# Side-chain replacements in an antibody Fv against a Bacillales XRE family regulator

The target, an XRE family transcriptional regulator from Bacillales (possibly a single domain of it): MRKIRNNLKSLLESKGWEQKKLSEVTGIREATISDMCRNINKMYSRQVLEKIADALEIDDINKIIEIENG

The starting antibody Fv, with its heavy-chain and light-chain variable domains: VH: EVKLEESGGGLVQPGRSMKLSCVASGFKVSSRAANWVRQSPEKGLEWIAQIGRLLLKYETYYSDSVKGRFTISRDDSKSSVYLQMKNLRSEDMGIYYCTWRQNFYLNWGQGTSVTVSS VL: DVVMTQTPLSLPVSLGDQASISCRSSQSFSGSYASLSLHWYLQKPGQSPKLLIHRVSNRASGVPDRFSGSGSGTDFTLKISRVEAEDLGVYFCSQIHSDRYTFGGGTKLELK

Computed backbone of the complex, before any changes:
């Protein structure tokens, strides 16, 4: 079964940002960012993904969320 | 067509200054971070400086080897990034590349050569 | 700081040979981090580096399928199944951590 996961924890490590920094830049609540870093969200809002992509200068959505093949 | 074109290199005496320029075309420069990377036979490829975009208030970062001597800057209205190099040393000799970040990897310009010789 | 170690430094081949280039990172990161941050560049003679493989194993546009990348953790490999003349040059691996780029020392692929 294909599963969706996000790479936000790794993206922040590559950027050298703490979760609080991403929250300050994007306006996304720290709790939402924490949940994403733990990959426990069941849903991703379009606006949250767009704000993250813009802040991290990502043009390829597969850097943020991707499908894992089992 | 995406194009990155460095200029301003040449021969310079130790202790003197030099300013490199990079002009980009074919994409929106203001939406990306820019870097300078240099290449020498002795040290290979070496990242030396980065400047973020306006969203990040043009934050700058430097390698320890150039910190305090080099200054990166950008002018988005001219689609340009610059590297001001002061107090040049023989260790600074090499080919300097303007690079633009895309998805955490680099797109490279053609390079401009810097020779430091007394 | 992350140190990238490439082996071999020079790789003499005949055309048609299989080639394998190793890149080792001094620090182990999560598998997702390795997949996002490990890239390979090829610098042909007289040219600037160009992206060859991104995210460990994904070929850049126009890169033939004789190139493949693999690895995880600290150990990564680039393979060329049949070397052609256009493949000659210097191969670099790179990694990013805390917005700092580090590069391997390069592997020169050259004819015997």
């Amino acid at each position: 079964m294909r599963k969706i996961r996000n790479n936000l924890k790794s993206l922040l490590e590559s950027k050298g940002w703490e979760q609080k920094k991403l929250s300050e830049v994007t306006g996304i609540r720290e709790a939402t960012i924490s949940d994403m870093c733990r990959n426990i969200n069941k849903m991703y809002s379009r606006q949250v993904l767009e704000k993250i992509a813009d802040a991290l200068e990502i043009d390829d959505i597969n850097k943020i969320i991707e499908i894992e093949n089992g | 067509e995406v194009k990155l074109e460095e200029s301003g290199g040449g021969l310079v005496q130790p202790g003197r200054s030099m300013k490199l320029s990079c002009v980009a075309s074919g994409f929106k420069v203001s939406s990306r971070a820019a870097n300078w990377v240099r290449q020498s036979p002795e040290k290979g490829l070496e990242w030396i400086a980065q400047i973020g975009r306006l969203l990040l208030k043009y934050e700058t970062y430097y390698s320890d080897s150039v910190k305090g001597r080099f200054t990166i800057s950008r002018d988005d209205s001219k689609s340009s990034v610059y590297l001001q190099m002061k107090n040049l040393r023989s260790e600074d000799m090499g080919i300097y590349y303007c690079t633009w970040r895309q998805n955490f990897y680099l797109n490279w310009g053609q390079g401009t050569s810097v020779t430091v010789s007394s | 700081d992350v140190v990238m170690t490439q082996t071999p430094l020079s790789l003499p081949v005949s055309l048609g040979d299989q080639a394998s280039i190793s890149c080792r990172s001094s620090q182990s990161f999560s598998g997702s981090y390795a997949s996002l941050s490990l890239h390979w560049y090829l610098q042909k003679p007289g040219q600037s580096p160009k992206l060859l493989i991104h995210r460990v194993s994904n070929r850049a546009s126009g890169v033939p399928d004789r190139f493949s990348g693999s690895g995880s953790g600290t150990d990564f490999t680039l393979k060329i199944s049949r070397v052609e003349a256009e493949d000659l040059g210097v191969y670099f691996c790179s990694q990013i951590h805390s917005d700092r780029y580090t590069f391997g020392g390069g592997t020169k692929l050259e004819l015997k």

The site took in a helical stretch of the target from Lys9 to Lys15, the nearby Arg5, Trp17 and Val25, and the segment from Asp54 to Glu66, which includes an acidic loop carrying Glu57, Asp59 and Asp60. Residues are numbered sequentially along each chain, without an antibody numbering scheme.

All structures were computational predictions, and every effect was calculated at the modelled interface, never measured. The starting Fv, which could not be placed reliably on the target, served as the first running best.

## Light-chain p.Arg55Tyr

This replacement in CDR-L2 was computed to be favorable, and the mutant became the running best. The Fv now took up a defined position, with light-chain Tyr55 resting against target Lys63. Removing a positive charge near that lysine may have helped, although there was no trustworthy earlier pose for comparison.

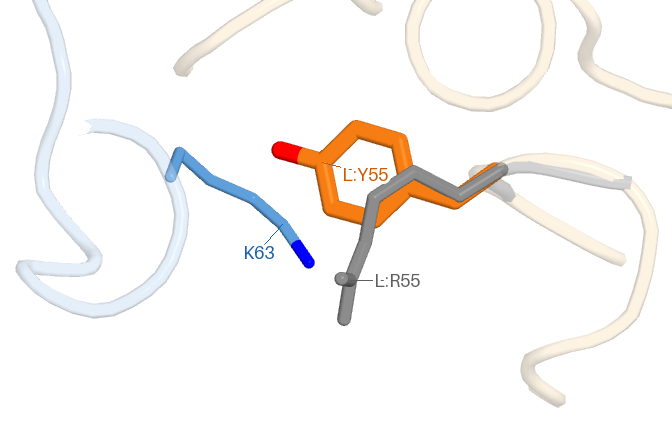
Light-chain p.Arg55Tyr beside target Lys63, with the old binder laid onto the new pose; the old side chain is gray, the new one orange and target residues blue. Throughout, dashed lines are the polar contacts of just the one model drawn; only those that persist from model to model count as bonds in the text.

## Heavy-chain p.Leu55Met

In CDR-H2, heavy-chain p.Leu55Met was computed to be neutral and was not kept. The leucine had lain against target Val25, and the longer, more flexible methionine also reached Asp54 and Ala55. Either hydrophobic side chain seemed to serve, and the wider reach brought no evident benefit.

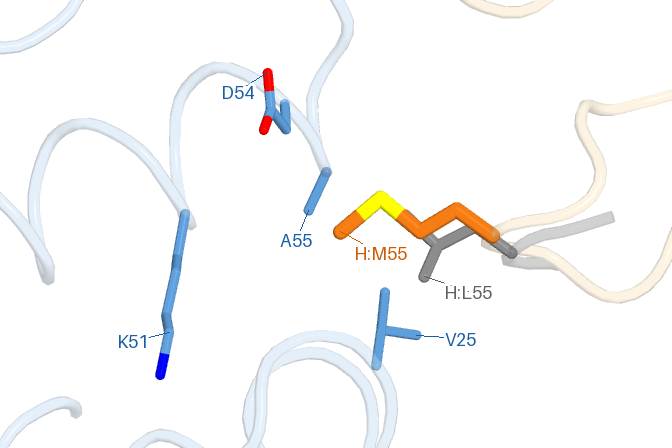
Heavy-chain p.Leu55Met with target Val25, Lys51, Asp54 and Ala55.

## Heavy-chain p.Phe104Ser

Little computed change followed heavy-chain p.Phe104Ser in CDR-H3, so the running best stood. The ring had leaned on target Ile58, whereas serine found no lasting partner. Heavy-chain Arg101 also lost its hydrogen bond to the target Leu56 backbone, and light-chain Leu36 left target Lys63. The contacts do not explain why these losses cost so little.

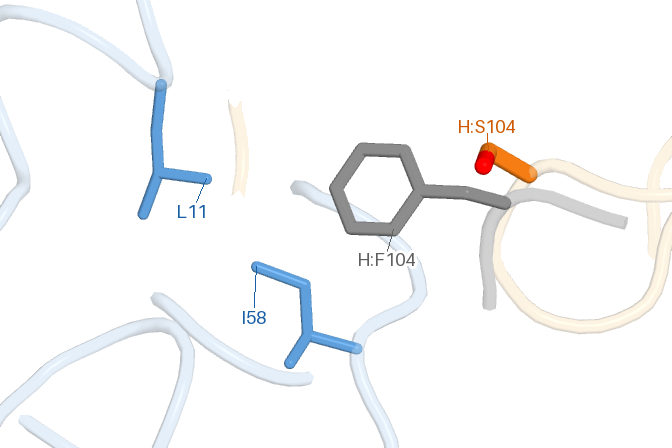
Heavy-chain p.Phe104Ser with target Leu11 and Ile58.

## Heavy-chain p.Arg53Ala

The mutant carrying p.Arg53Ala in CDR-H2 was computed to be about level with the running best and was set aside. The arginine had formed salt bridges with target Asp54 and Glu57 and hydrogen bonds to the backbone of Asp54 and Ala55. Alanine only grazed Glu57, while heavy-chain Leu55 gained contact with target Ala55. Exposed charge pairs often return little more than the cost of shedding their water, which may be why the arginine was dispensable here.

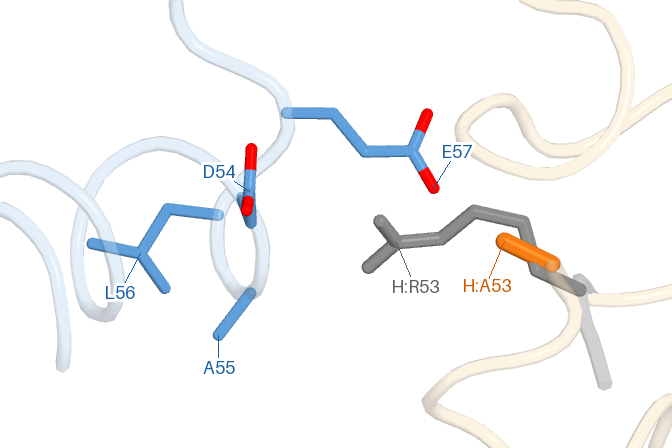
Heavy-chain p.Arg53Ala with target Asp54, Ala55, Leu56 and Glu57.

## Light-chain p.Tyr33Trp

Enlarging this CDR-L1 aromatic to tryptophan made no appreciable computed difference, and tyrosine stayed. Both rings sat against target Ser14, so the extra surface apparently found nothing more to engage.

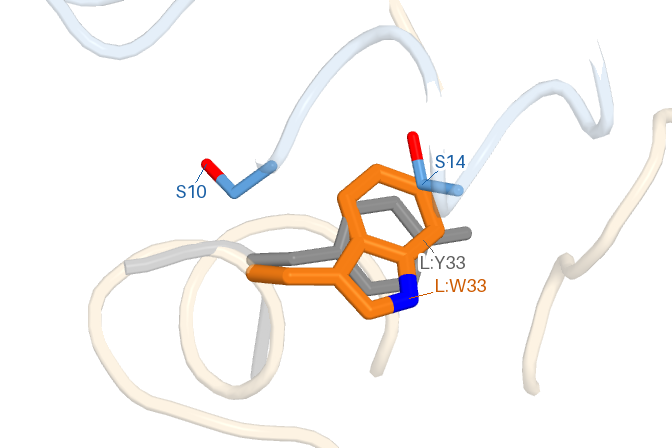
Light-chain p.Tyr33Trp with target Ser10 and Ser14.

## Heavy-chain p.Asn103Leu

Heavy-chain p.Asn103Leu, in CDR-H3, was computed to be unfavorable and was dropped. The asparagine had nestled against target Asp59 and hydrogen-bonded to its backbone; with leucine, the Fv no longer had a reliable placement. Leucine is similar in size but has no side-chain donor or acceptor, which suggests that the amide mattered against this polar loop.

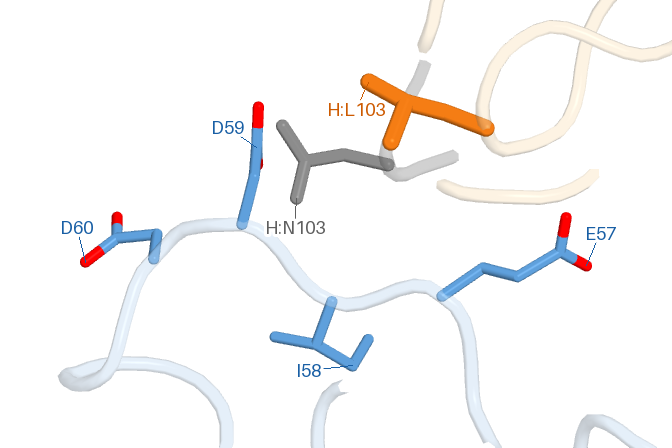
Heavy-chain p.Asn103Leu with target Glu57, Ile58, Asp59 and Asp60.

## Light-chain p.His97Tyr and p.Ser98Gln

Together, p.His97Tyr and p.Ser98Gln in CDR-L3 were computed to be favorable, giving a new running best. Light-chain His97 had only brushed target Ser14, whereas tyrosine settled against it. Light-chain Gln98 preserved the serine's main-chain hydrogen bond with the Ser14 backbone and extended over target Lys15 and Gly16. Fuller coverage of the end of this helix is a plausible explanation, but neither replacement was tested alone.

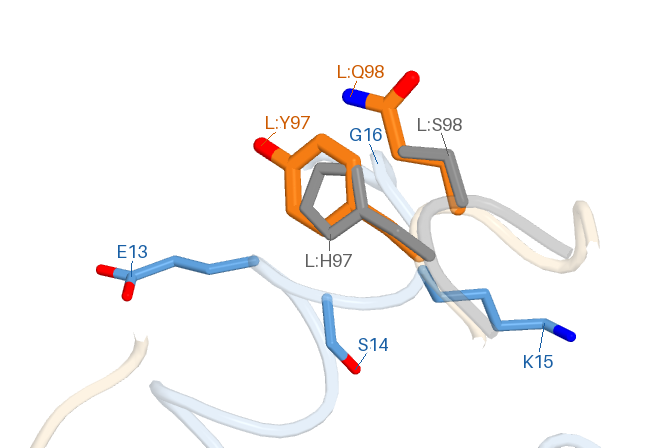
Light-chain p.His97Tyr and p.Ser98Gln with target Glu13, Ser14, Lys15 and Gly16.

## Light-chain p.Leu36Lys

The computed effect of p.Leu36Lys in CDR-L1 was negligible, and leucine was retained. It had touched target Lys63, while the new lysine held no consistent contact, perhaps avoiding a charge of its own sign.

Elsewhere, heavy-chain Asn103 gained a hydrogen bond to the target Asp60 backbone but lay less closely against Asp59, and heavy-chain Phe104 reached target Ser14 and Lys15. Heavy-chain Arg53 lost its bond to the target Ala55 backbone, and heavy-chain Glu59 its salt bridge with target Lys21. These shifts may have roughly cancelled.

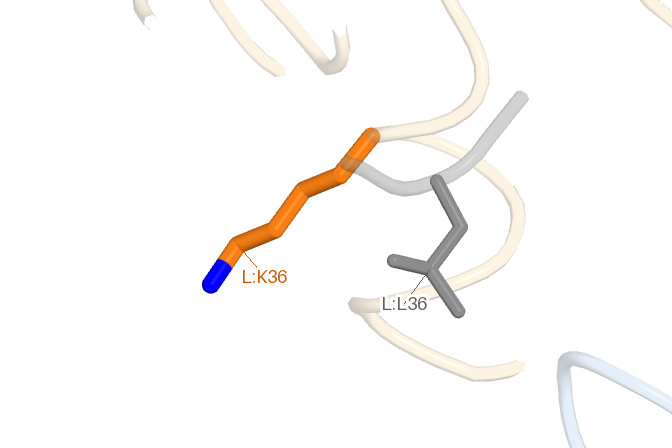
Light-chain p.Leu36Lys, with the old binder laid onto the new pose and no target residue near enough to be drawn.

## Heavy-chain p.Arg53Ala, p.Arg101Leu and p.Asn103Tyr

Combining p.Arg53Ala in CDR-H2 with p.Arg101Leu and p.Asn103Tyr in CDR-H3 was computed to be strongly unfavorable, and none was carried forward. In the running best, both arginines had lain against target Glu57. Heavy-chain Arg53 formed a salt bridge with it and bonded to the target backbone at Asp54 and Ala55. Heavy-chain Arg101 bonded to the target Leu56 backbone, despite sitting near the positive Lys15, and heavy-chain Asn103 to that of target Asp59.

The mutant had no dependable pose, probably because so much polar recognition of this segment went at once. The blame cannot be divided, although earlier p.Arg53Ala alone had been tolerated and leucine at heavy-chain 103 had not.

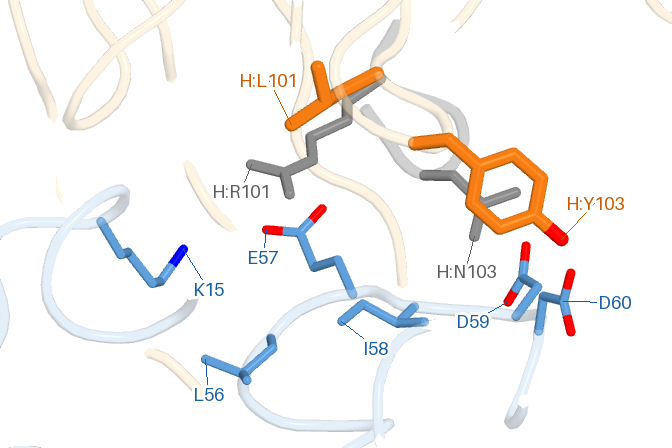
Heavy-chain p.Arg101Leu and p.Asn103Tyr, with the mutant laid onto the earlier pose, beside target Lys15 and Leu56 through Asp60.

## Heavy-chain p.Ala33Ser

A favorable effect was computed for p.Ala33Ser in CDR-H1, and this mutant took over as the running best. The alanine's backbone already hydrogen-bonded to target Glu57. Serine kept that bond and added one from its hydroxyl. A small donor placed beside an already positioned carboxylate probably accounts for the gain, which came despite loss of the salt bridge between heavy-chain Glu59 and target Lys21.

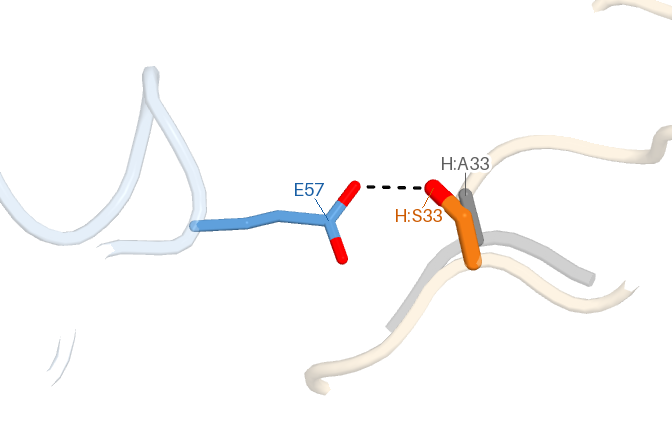
Heavy-chain p.Ala33Ser with target Glu57.

## Light-chain p.Ser28Leu, p.Tyr33Asn and p.Tyr55Gly

The mutant with p.Ser28Leu and p.Tyr33Asn in CDR-L1 and p.Tyr55Gly in CDR-L2 was computed to be favorable, and all three passed into the running best. Light-chain position 28 had no persistent target contact before or after. Light-chain Asn33 traded the tyrosine's contact with target Ser14 for one with Arg5 and a hydrogen bond to Glu66. Light-chain Gly55 scarcely reached target Lys63, so the ring there was evidently not essential in this combination.

CDR-H3 also changed its hold. Heavy-chain Gln102 gained a hydrogen bond to target Asp59, and heavy-chain Asn103 gained bonds to the backbone of target Glu57 and Asp60. Heavy-chain Phe104 left target Ile58, and light-chain Gln98 drew away from target Lys15. Smaller light-chain side chains may have let the Fv reseat itself, but no single replacement can be credited.

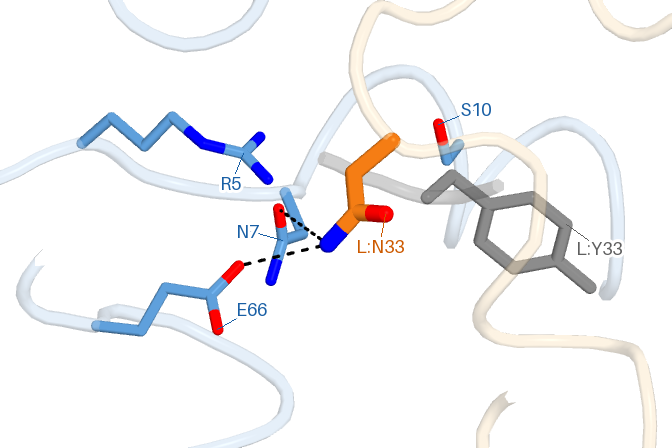
Light-chain p.Tyr33Asn, with the old binder laid onto the new pose, beside target Arg5, Asn7, Ser10 and Glu66.

## Heavy-chain p.Leu56Arg

For p.Leu56Arg in CDR-H2, the computed result was strongly unfavorable, and the running best was unchanged. The leucine had covered target Trp17 and Val25. Arginine gave up that hydrophobic patch and brought its positive charge near target Lys21, a likely double penalty. Hydrogen bonds from heavy-chain Arg53 to target Ala55 and from heavy-chain Gln102 to target Asp59 also disappeared, and heavy-chain Phe104 slipped from target Ser14 toward Ile58.

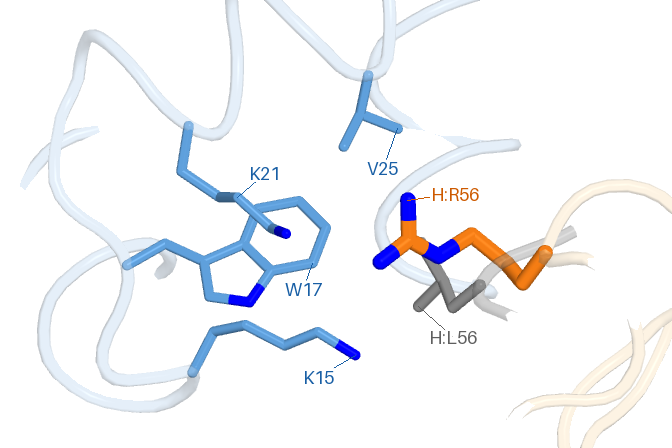
Heavy-chain p.Leu56Arg with target Lys15, Trp17, Lys21 and Val25.

## Heavy-chain p.Asn103His

Histidine at heavy-chain 103 was computed to be highly unfavorable and was not adopted. The asparagine had made a main-chain hydrogen bond with target Glu57 and bonded to the backbone of Asp59 and Asp60. Histidine lay against both aspartates but kept only the bond to Asp59.

Heavy-chain Gln102 lost its own bond to target Asp59, and heavy-chain Phe104 moved from target Ser14 and Lys15 to Ile58. Regained contacts, of heavy-chain Arg101 with target Leu56 and light-chain Gln98 with target Lys15, did not compensate. Taken with the leucine mutant, this suggests that the position needed both the polarity and the compact shape of asparagine.

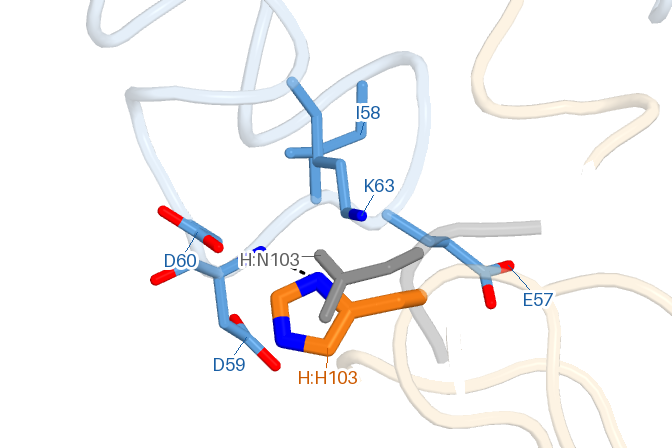
Heavy-chain p.Asn103His with target Glu57, Ile58, Asp59, Asp60 and Lys63.

## Light-chain p.Ser32Asn

This CDR-L1 replacement was computed to be essentially neutral, so serine remained. Its hydrogen bond to target Arg5 gave way to glancing contacts of the asparagine with Arg5 and Ser10. That bond probably contributed little.

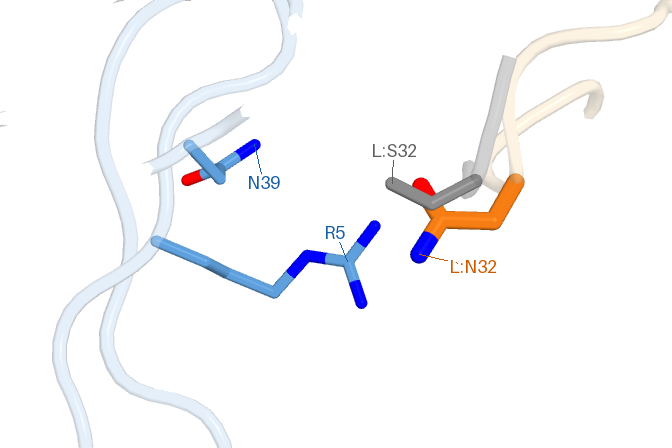
Light-chain p.Ser32Asn with target Arg5 and Asn39.

## Heavy-chain p.Phe104Ile

A large unfavorable effect was computed for heavy-chain p.Phe104Ile, which was discarded. The phenylalanine by now lay against target Leu11, Ser14 and Lys15, whereas isoleucine met Lys63 instead. Heavy-chain Gln102 lost its bond to target Asp59, and light-chain Phe29 and Ile96 lost contact with target Ser10 and Ser14, respectively.

Serine had been tolerated here when the ring rested on target Ile58. The ring therefore seems to have become important only once it was seated against the helix, where a shorter, branched side chain could not stand in for it.

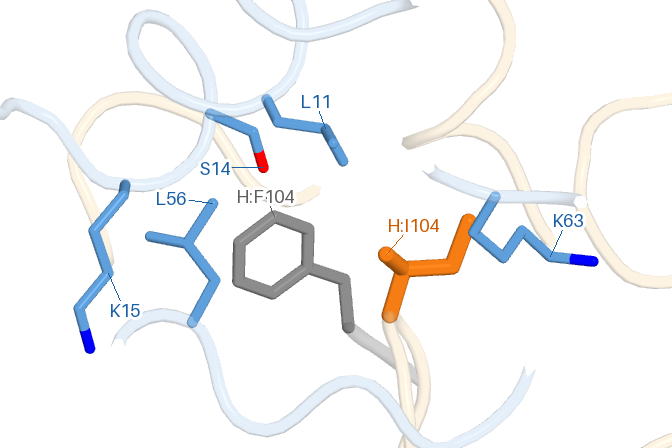
Heavy-chain p.Phe104Ile with target Leu11, Ser14, Lys15, Leu56 and Lys63.

## The resulting Fv

The best design overall carried heavy-chain p.Ala33Ser and light-chain p.Ser28Leu, p.Tyr33Asn, p.Arg55Gly, p.His97Tyr and p.Ser98Gln. It was computed to be far more favorable than the start, although confidence in its predicted interface was only moderate.

Its sequence: VH: EVKLEESGGGLVQPGRSMKLSCVASGFKVSSRSANWVRQSPEKGLEWIAQIGRLLLKYETYYSDSVKGRFTISRDDSKSSVYLQMKNLRSEDMGIYYCTWRQNFYLNWGQGTSVTVSS VL: DVVMTQTPLSLPVSLGDQASISCRSSQLFSGSNASLSLHWYLQKPGQSPKLLIHGVSNRASGVPDRFSGSGSGTDFTLKISRVEAEDLGVYFCSQIYQDRYTFGGGTKLELK

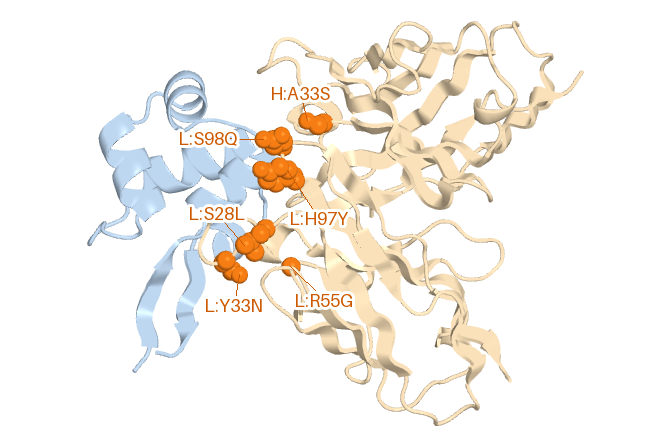
The whole final complex, with the target pale blue, the binder pale orange and the side chains that differ from the start as orange spheres.

## What this target wants from a binder

The predictions favored compact hydrogen-bonding side chains against the target's acidic loop: heavy-chain Ser33 at Glu57, and heavy-chain Asn103 along the backbone from Glu57 to Asp60. Heavy-chain Gln102 and Arg32 also engaged target Asp59, though neither was varied. Nonpolar contact was favored on either side of target Lys15, with heavy-chain Leu56 on Trp17 and Val25 and, in the final pose, the ring of heavy-chain Phe104 on Leu11, Ser14 and Lys15.

In the light chain, the models favored Tyr97 and Gln98 as a pair over target Glu13 to Gly16. They also favored a combination that placed Asn33 by target Arg5 and Glu66 and left position 55 small and uncharged.

The predictions argued against a positive charge at heavy-chain 56, leucine or histidine at heavy-chain 103, isoleucine in place of the seated heavy-chain Phe104, and stripping several polar partners from the acidic loop together. Longer or larger side chains at heavy-chain 55 and light-chain 32 and 33 offered no computed advantage.